# Side-chain changes in a minibinder against a bacterial PD-(D/E)XK protein

The target was a bacterial PD-(D/E)XK endonuclease-like domain-containing protein.

Target sequence: MHIKTLSNDHIEQFIRCPYKFYQQQLLLKKTSIDWKQLVQVTVHQIIKTYYSKPVEYRSNLYVLQLIEKYWRLKPNMFSSPVHYYDVLAKVSDYLLRFLGEKAHVELPLFVFEKYSVYVEEIQSNLSLTIDFAAWTEKSYTVTKFILDDHEEVKNAMKDFIIVFSKQAFKKVPEQIRFYSLLTGETTTYHIAPDDYQKAILQLHIVKSVLMEPKHFQKNYASSECENCPLKRECCEEGDVRPTLLV

Starting binder sequence: SEEEREEKMIKIAKYMFKILKKVLEELGDEEDKKLVRKIMKKVYEQFKEEFGENEELEKLFKEFL

Predicted starting complex, target first:
């Protein structure tokens, strides 16, 4: 794999598990797709299609129709049929609550749109897919949809979005939100212009660590391991202590 | 256990039907209501296919029609 542009997905994958990131992204090891990735792709299609229509089409009925149309996942892609239906029910509920309630009052700015910008301070091209952004009176908000409550990932994504937004749009968002499709809970970061300096420093550190192979270490205590396609071979190769770099 | 799986299945089914019923009750148009009821039937059939016949689920489904 040849990484010329750092994406939000690269940063997220690295924070979740540097070893898995190395195996999949740099060594191009082919593995089975995790159910969270499959749900994310499906949700992307549902939300993007929902906002592609004029506002008069927006309704809870339409959300249900889109779920029926785009949900092609099967129980065998999950840890059990019970797990599958639990996820389907929760994602459906929280899509309805987000799209049916919040979308009627918000003026969408971006919906699953990808942008790139060069950031001189770290000498890198950055790429960001913006899940959802909406106008406010004086600025805008950015929302990312999540399927777990991973504090380090949310924090890293917040810093990435701050740096990206300042460089690409000349203005940081006033809020960055992480909306869980499994719980309906929202983590909100209130952003001030001064937050840029901390965010750029943190992103620079992550970039430096990501570029050095010695930092591609296993993350044994992470929930990431529960559904990891490398779990079996990772456990059989012996212990490697986690790094404290993030 | 099998008993624990059945309890979880019934709980999830109740949750899904409650969501669908809420959408159904928000609609005024009978054609729109028919679409939601069709989705409810499809969900019930998927549960039945996956988890087998269950008297509590059948009763629950019929209550929401």
């Amino acid at each position: 794999m040849h990484i010329k542009t750092l994406s939000n997905d690269h940063i997220e994958q690295f924070i979740r598990c540097p070893y898995k990131f190395y195996q999949q992204q740099l060594l191009l090891k082919k593995t089975s797709i995790d159910w969270k990735q499959l749900v994310q792709v499906t949700v992307h299609q549902i939300i993007k299609t929902y906002y592609s229509k004029p506002v008069e089409y927006r309704s809870n009925l339409y959300v249900l129709q889109l779920i029926e149309k785009y949900w092609r996942l099967k129980p065998n892609m999950f840890s059990s049929p019970v797990h599958y239906y639990d996820v389907l029910a929760k994602v459906s509920d929280y899509l309805l609550r987000f799209l049916g309630e919040k979308a009627h009052v918000e003026l969408p700015l971006f919906v699953f749109e990808k942008y790139s910008v060069y950031v001189e301070e770290i000498q890198s091209n950055l790429s960001l897919t913006i899940d959802f952004a909406a106008w406010t009176e004086k600025s805008y908000t950015v929302t990312k949809f999540i399927l777990d409550d991973h504090e380090e990932v949310k924090n890293a994504m917040k810093d990435f979005i701050i740096v990206f937004s300042k460089q690409a749009f000349k203005k940081v968002p006033e809020q960055i939100r992480f909306y869980s499709l499994l719980t309906g809970e929202t983590t909100t970061y209130h952003i001030a212009p001064d937050d840029y300096q901390k965010a750029i420093l943190q992103l620079h550190i992550v970039k430096s660590v990501l570029m050095e192979p010695k930092h591609f270490q296993k993350n044994y205590a992470s929930s990431e391991c529960e559904n990891c396609p490398l779990k079996r071979e990772c456990c059989e190769e012996g212990d490697v202590r986690p790094t404290l770099l993030v | 256990s099998e008993e624990e799986r059945e309890e979880k299945m019934i709980k999830i089914a109740k949750y899904m039907f409650k969501i669908l019923k809420k959408v159904l009750e928000e609609l005024g148009d009978e054609e729109d209501k028919k679409l939601v009821r069709k989705i409810m039937k499809k969900v019930y059939e998927q549960f039945k296919e996956e988890f087998g016949e269950n008297e509590e689920l059948e009763k629950l489904f019929k209550e929401f029609l």

All structures were predicted, and every statement about binding was inferred from them rather than measured.

## Polar and nonpolar contacts on the two binder helices

The first variant carried E26H, in helix 1 of the binder, where the glutamate had formed a hydrogen bond with target N60. The change was expected to reduce affinity, so the starting sequence remained the working design. H26 made no consistent contact with the target, probably because its ring could not place a hydrogen-bonding group where the flexible glutamate had.

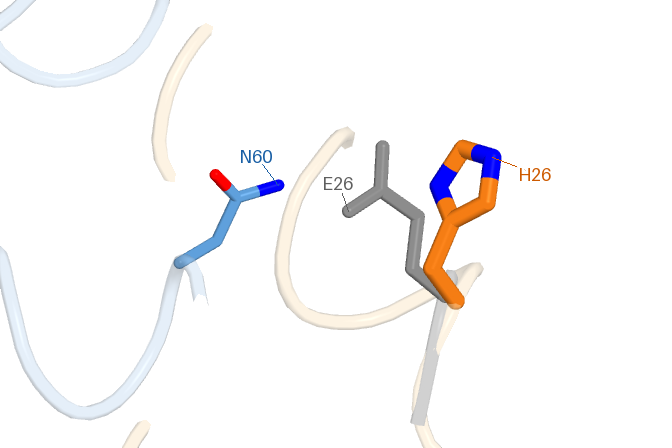
E26H beside target N60, with the old side chain in gray, the new one in orange and the target in blue. In every panel, a dashed line is a polar contact in that particular model; some don't hold up in repeat predictions, and the text doesn't count them.

In helix 2, F51Y added a hydroxyl to a ring that lay against target P81, V82 and Y85. Predicted affinity fell, and the phenylalanine was retained. Y51 only grazed P81 and V82 and no longer reached Y85, suggesting that this largely nonpolar patch could not accommodate the hydroxyl without displacing the ring.

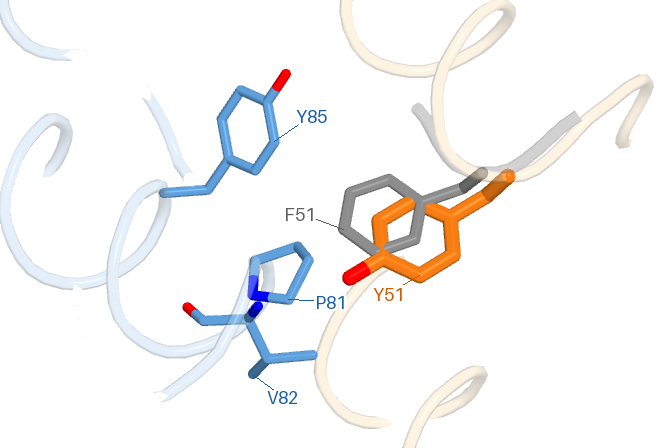
F51Y with target P81, V82 and Y85.

I19H replaced a helix 1 isoleucine that rested against target D93. A large reduction in affinity was expected, and the change was dropped. The variant could not be placed reliably on the target, so its contacts offered no explanation.

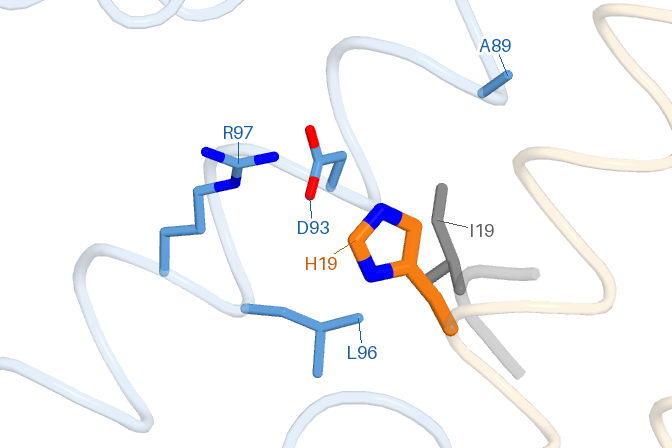
I19H with target A89, D93, L96 and R97.

M16F/I39M altered both helices: binder M16, in helix 1, had touched target L88 and A89, while binder I39, in helix 2, had touched target L64. The pair was expected to enhance affinity, and this variant became the working design. F16 kept the same partners, and M39 reached beyond L64 to target Q65 and E68. Elsewhere, binder Q46 came to rest against target Y85, and binder L35 lost contact with target L61. The rigid ring may have covered the nonpolar surface more fully, and the longer, unbranched methionine may have fitted better along the target helix. Neither change was tested alone, so the gain belonged to the pair.

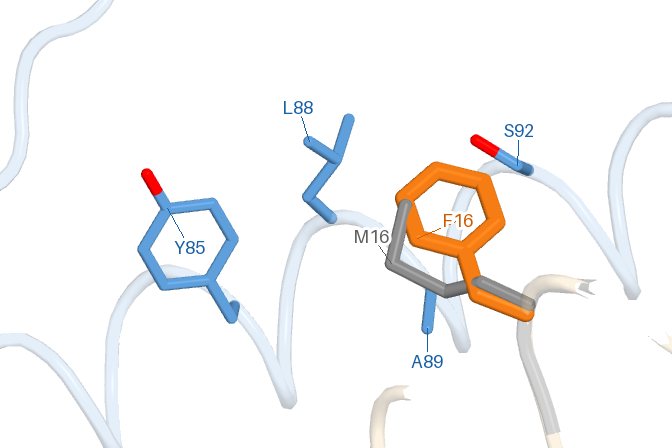
M16F with target Y85, L88, A89 and S92.

F16Y/M39E made the same two positions more polar, replacing the phenylalanine against target L88 and A89 and the methionine against target L64, Q65 and E68. Affinity was expected to fall sharply, and the working design kept F16 and M39. Y16 touched only A89, while E39 lost the methionine's packing and brought its negative charge close to E68. Binder E50 also parted from target P75. Charge repulsion and the cost of burying a hydroxyl were both plausible causes, but their shares could not be separated.

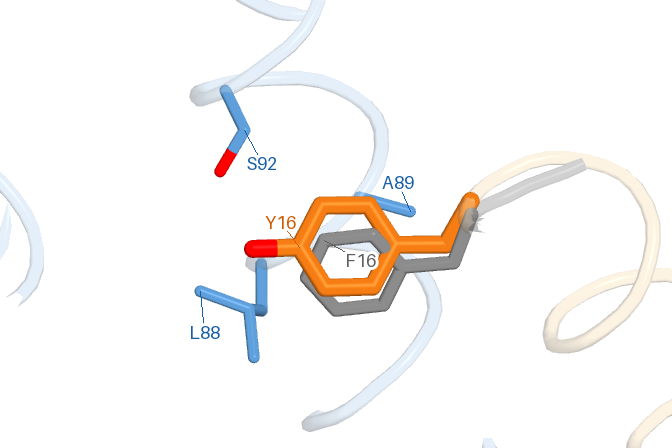
F16Y with target L88, A89 and S92.

## Around target Y85 and the ends of the interface

F47L exchanged a helix 2 phenylalanine that leaned on target Y85 for a smaller aliphatic residue. It was expected to enhance affinity and was carried forward. L47 still met Y85, although neighboring binder Q46 no longer packed there. The contacts did not account for the gain; leucine may simply have fitted more easily beside the tyrosine ring.

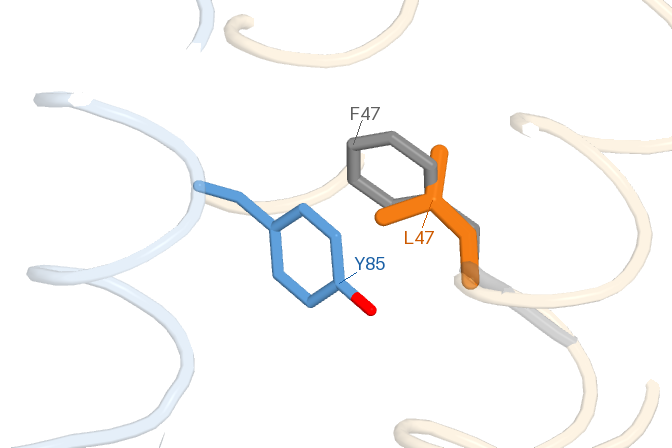
F47L beside target Y85.

Near the start of helix 1, R5Y replaced an arginine that only brushed target P81 and V82. Expected affinity was about the same, and the change was not adopted. Y5 made firmer contact with V82, but added packing at this edge of the interface seemed to be worth little.

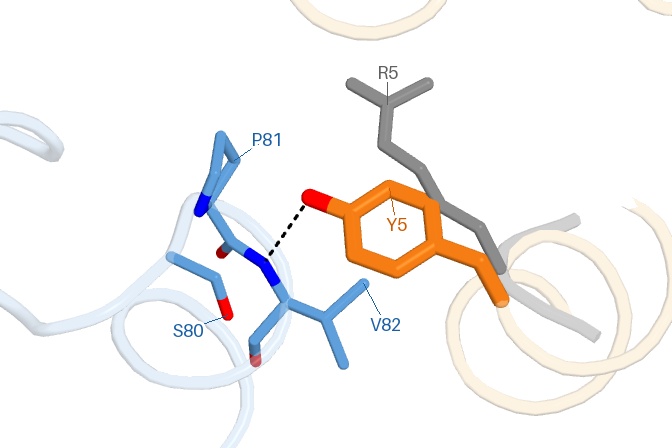
R5Y with target S80, P81 and V82.

At the opposite end, D32K reversed the charge of a helix 2 residue lying against target L61. This was expected to leave affinity essentially unchanged, and the aspartate stayed. K32 also touched L61, consistent with a contact that depended little on charge, as is reasonable for a leucine partner.

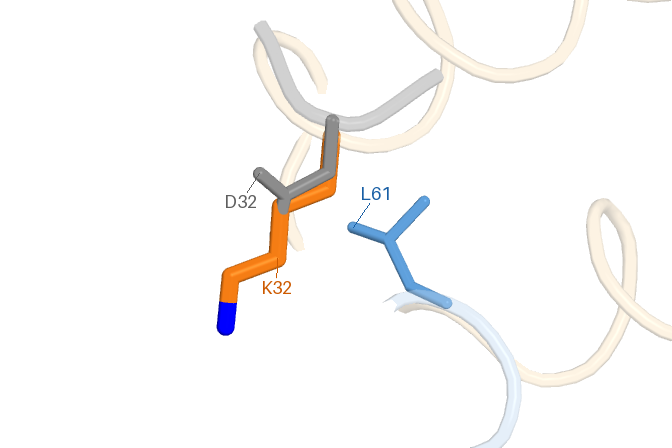
D32K beside target L61.

E50D shortened by one methylene an acidic helix 2 side chain that touched target P81 and Y85 in the working design. An enhancement of affinity was expected, and D50 was incorporated. The aspartate gave up P81 but stayed against Y85 and formed a hydrogen bond with it. Binder Q46 also regained a backbone hydrogen bond with that tyrosine. The shorter side chain probably held its carboxylate at a better distance from Y85, with less flexibility to lose on binding.

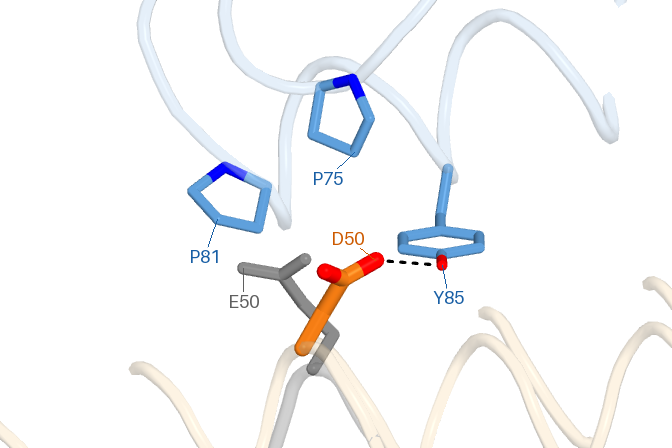
E50D with target P75, P81 and Y85.

K8M/D50A removed two charges, the helix 1 lysine that lay against target V82 and the aspartate bonded to target Y85. Together the changes were expected to reduce affinity greatly, and neither was kept. M8 was left with only marginal contact to V82, as was A50 to Y85, and the aspartate's hydrogen bond was gone. Losing that bond probably mattered, given the result for E50D, but weaker packing at position 8 could also have contributed.

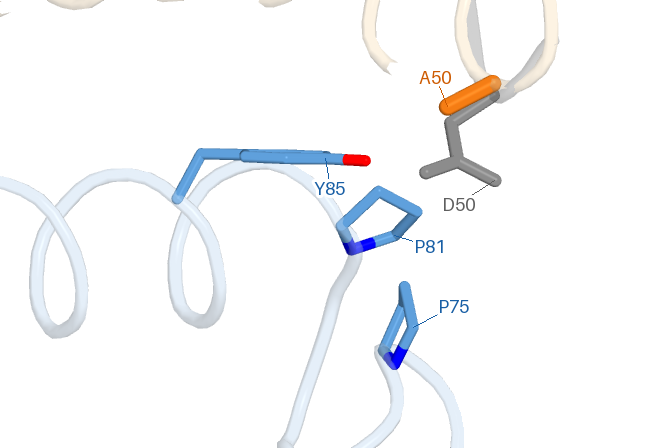
D50A with target P75, P81 and Y85.

## Helix 1 along the target surface from V82 to D93

I19H was tried again, now in a working design containing M16F/I39M/F47L/E50D, where the isoleucine still rested against target D93. Once more a steep loss of affinity was predicted, and I19 remained. This time H19 was modelled in contact with D93, but it formed no hydrogen bond or salt bridge. The contacts did not explain the size of the loss, though a rigid polar ring may have been costly to bury without such a partner.

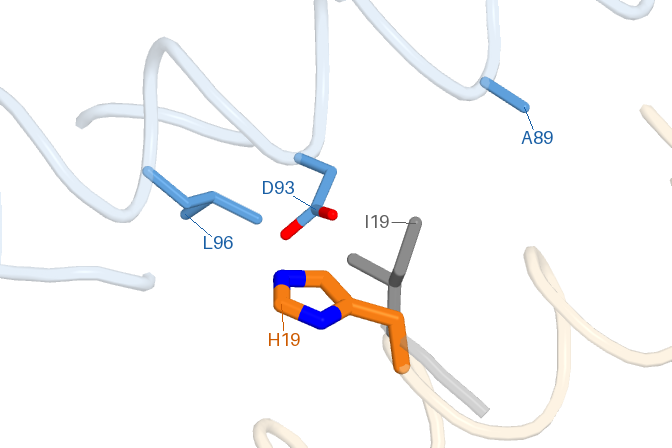
I19H with target A89, D93 and L96.

R5E reversed the charge near the start of helix 1, where the arginine now just skimmed target V82. No appreciable effect on affinity was expected, so the working design stood. E5 was similarly loose against V82. Taken with R5Y, this suggested that the position was too peripheral for basic, acidic or aromatic character to matter much.

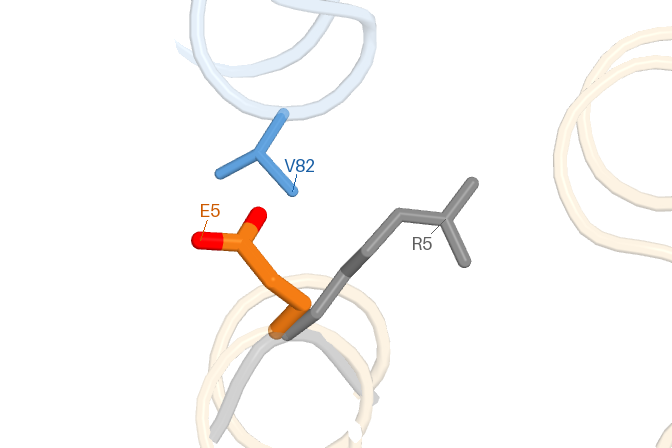
R5E beside target V82.

Y15N put a small amide in place of a helix 1 tyrosine that spanned target A89, K90 and D93 and was hydrogen-bonded to D93. The variant was expected to have reduced affinity and was set aside. N15 had no lasting contact with the target. Although asparagine can donate hydrogen bonds, it was apparently too short to reach the aspartate or to replace the ring's broad surface.

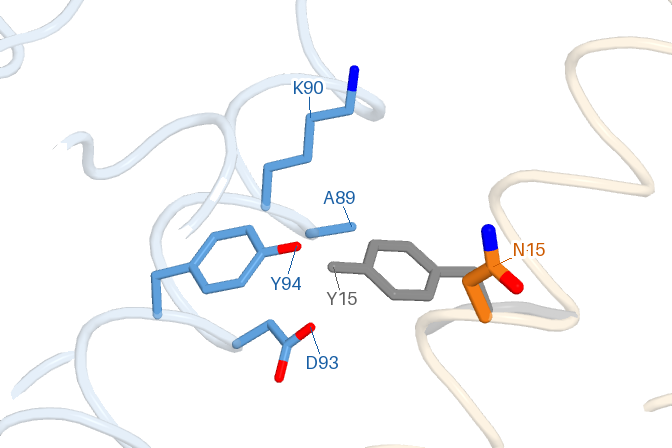
Y15N with target A89, K90, D93 and Y94.

I19R introduced a long, basic side chain where the isoleucine met target D93. Predicted affinity hardly moved, and the isoleucine was retained. R19 lay against target D93 and L96 and formed salt bridges with target D93 and E101, while binder F16 gained contact with target S92. However, the arginine also approached the positive charge of target R97. That repulsion, along with the cost of stripping water from charged groups, may have cancelled the new interactions. Its flexible aliphatic stem might explain why arginine was tolerated where histidine was not.

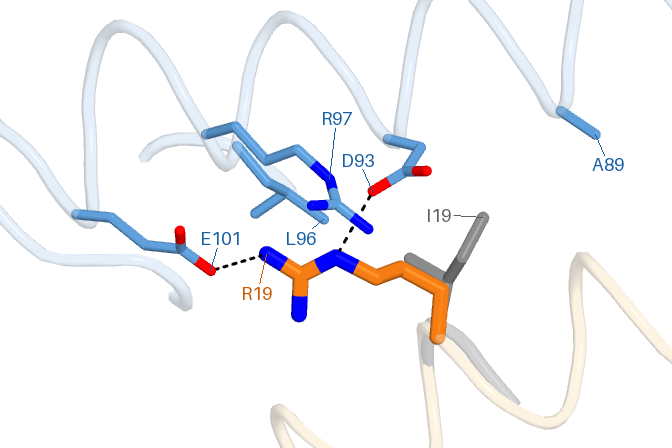
I19R with target A89, D93, L96, R97 and E101.

## The target patch from P81 to D86

I12Y enlarged a helix 1 residue nestled among target V82, Y85 and D86. It was expected to reduce affinity substantially and was discarded. Y12 kept V82 and D86 and added a hydrogen bond to D86, but it lost Y85. The long, flat side chain probably could not fill the space as the compact isoleucine had, and the new bond did not appear to compensate.

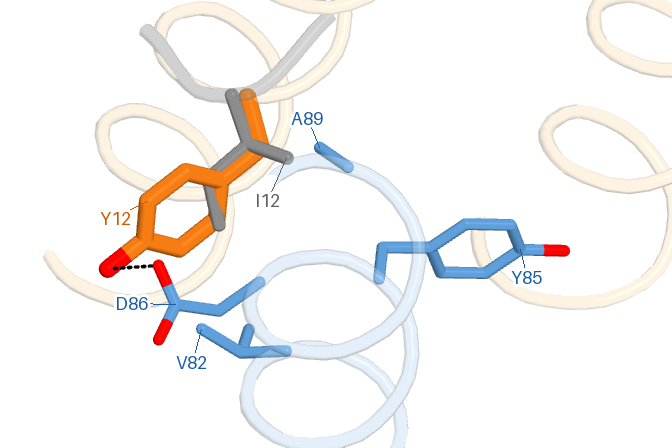
I12Y with target V82, Y85, D86 and A89.

I12Q replaced the same isoleucine, still touching target V82, Y85 and D86, with a flexible polar residue. Here too the expected reduction in affinity was large, and I12 was kept. Q12 touched D86 and hydrogen-bonded to it, but lost both V82 and Y85. Both substitutions thus traded nonpolar contact for a hydrogen bond, implying that close hydrophobic fit was the main contribution of this position.

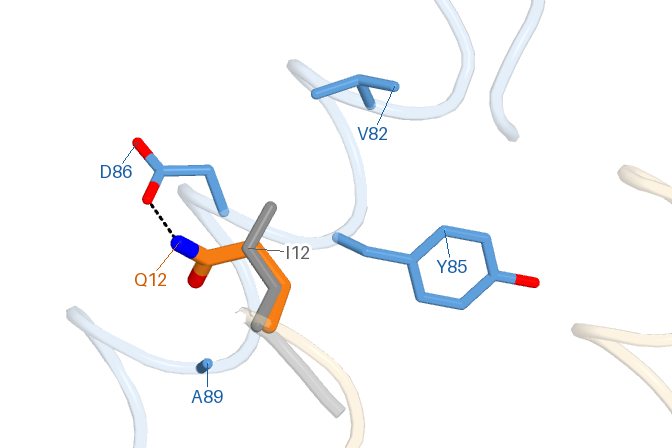
I12Q with target V82, Y85, D86 and A89.

F51I substituted a branched aliphatic residue for the helix 2 ring that covered target P81, V82 and Y85. Lower affinity was expected, and the change was not taken up. I51 made no stable contact with the target, while binder M9 now touched those same residues. Isoleucine was probably too short to reach the patch, and the methionine seemed an incomplete substitute. With F51Y, this pointed to a need for both the reach and the nonpolar tip of phenylalanine.

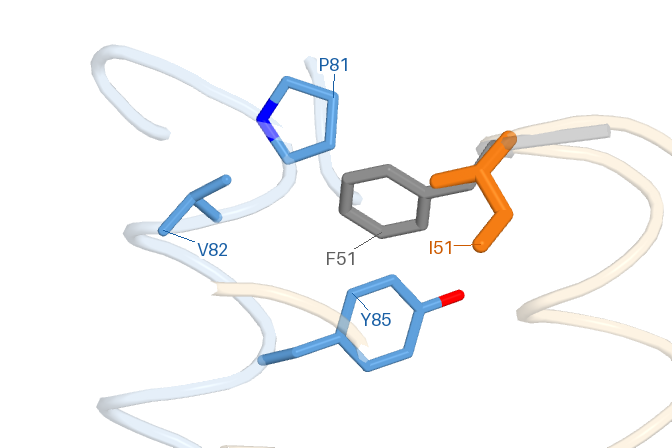
F51I with target P81, V82 and Y85.

## The whole interface

The best design overall carried M16F/I39M/F47L/E50D. Together these changes were expected to enhance affinity greatly over the starting binder, and the interface was predicted with confidence.

Final binder sequence: SEEEREEKMIKIAKYFFKILKKVLEELGDEEDKKLVRKMMKKVYEQLKEDFGENEELEKLFKEFL

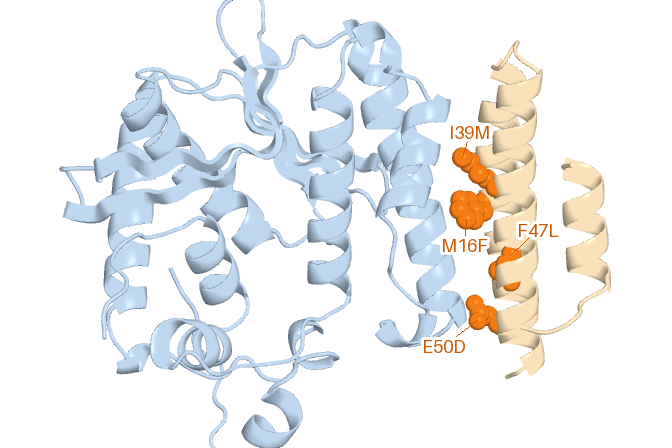
The final complex, with the target in pale blue, the binder in pale orange and the side chains changed by M16F/I39M/F47L/E50D as orange spheres.

The predictions favored a binder that enclosed target P81, V82 and Y85 in closely fitting nonpolar side chains: isoleucine at position 12, phenylalanine at 51 and leucine rather than phenylalanine at 47. A short acidic residue at 50 added a hydrogen bond to target Y85, with binder K8 and Q46 bordering the patch. Farther along, they favored tyrosine at 15, which both covered the target helix and bonded to its D93, and isoleucine or arginine at 19. Phenylalanine at 16 and methionine at 39 were favored as a pair, the first against target L88 and A89 and the second against target L64 and Q65. Glutamate at 26 supplied the hydrogen bond to target N60, whereas binder positions 5 and 32 tolerated charge reversal.

The predictions disfavored histidine at 19 or 26, a short side chain at 15, and either a hydroxyl or a shorter side chain at 51, as well as the combinations F16Y/M39E and K8M/D50A. They also weighed heavily against giving up nonpolar packing at position 12 for a hydrogen bond to target D86. A new polar contact was favored where, as with binder D50, packing against target Y85 was preserved.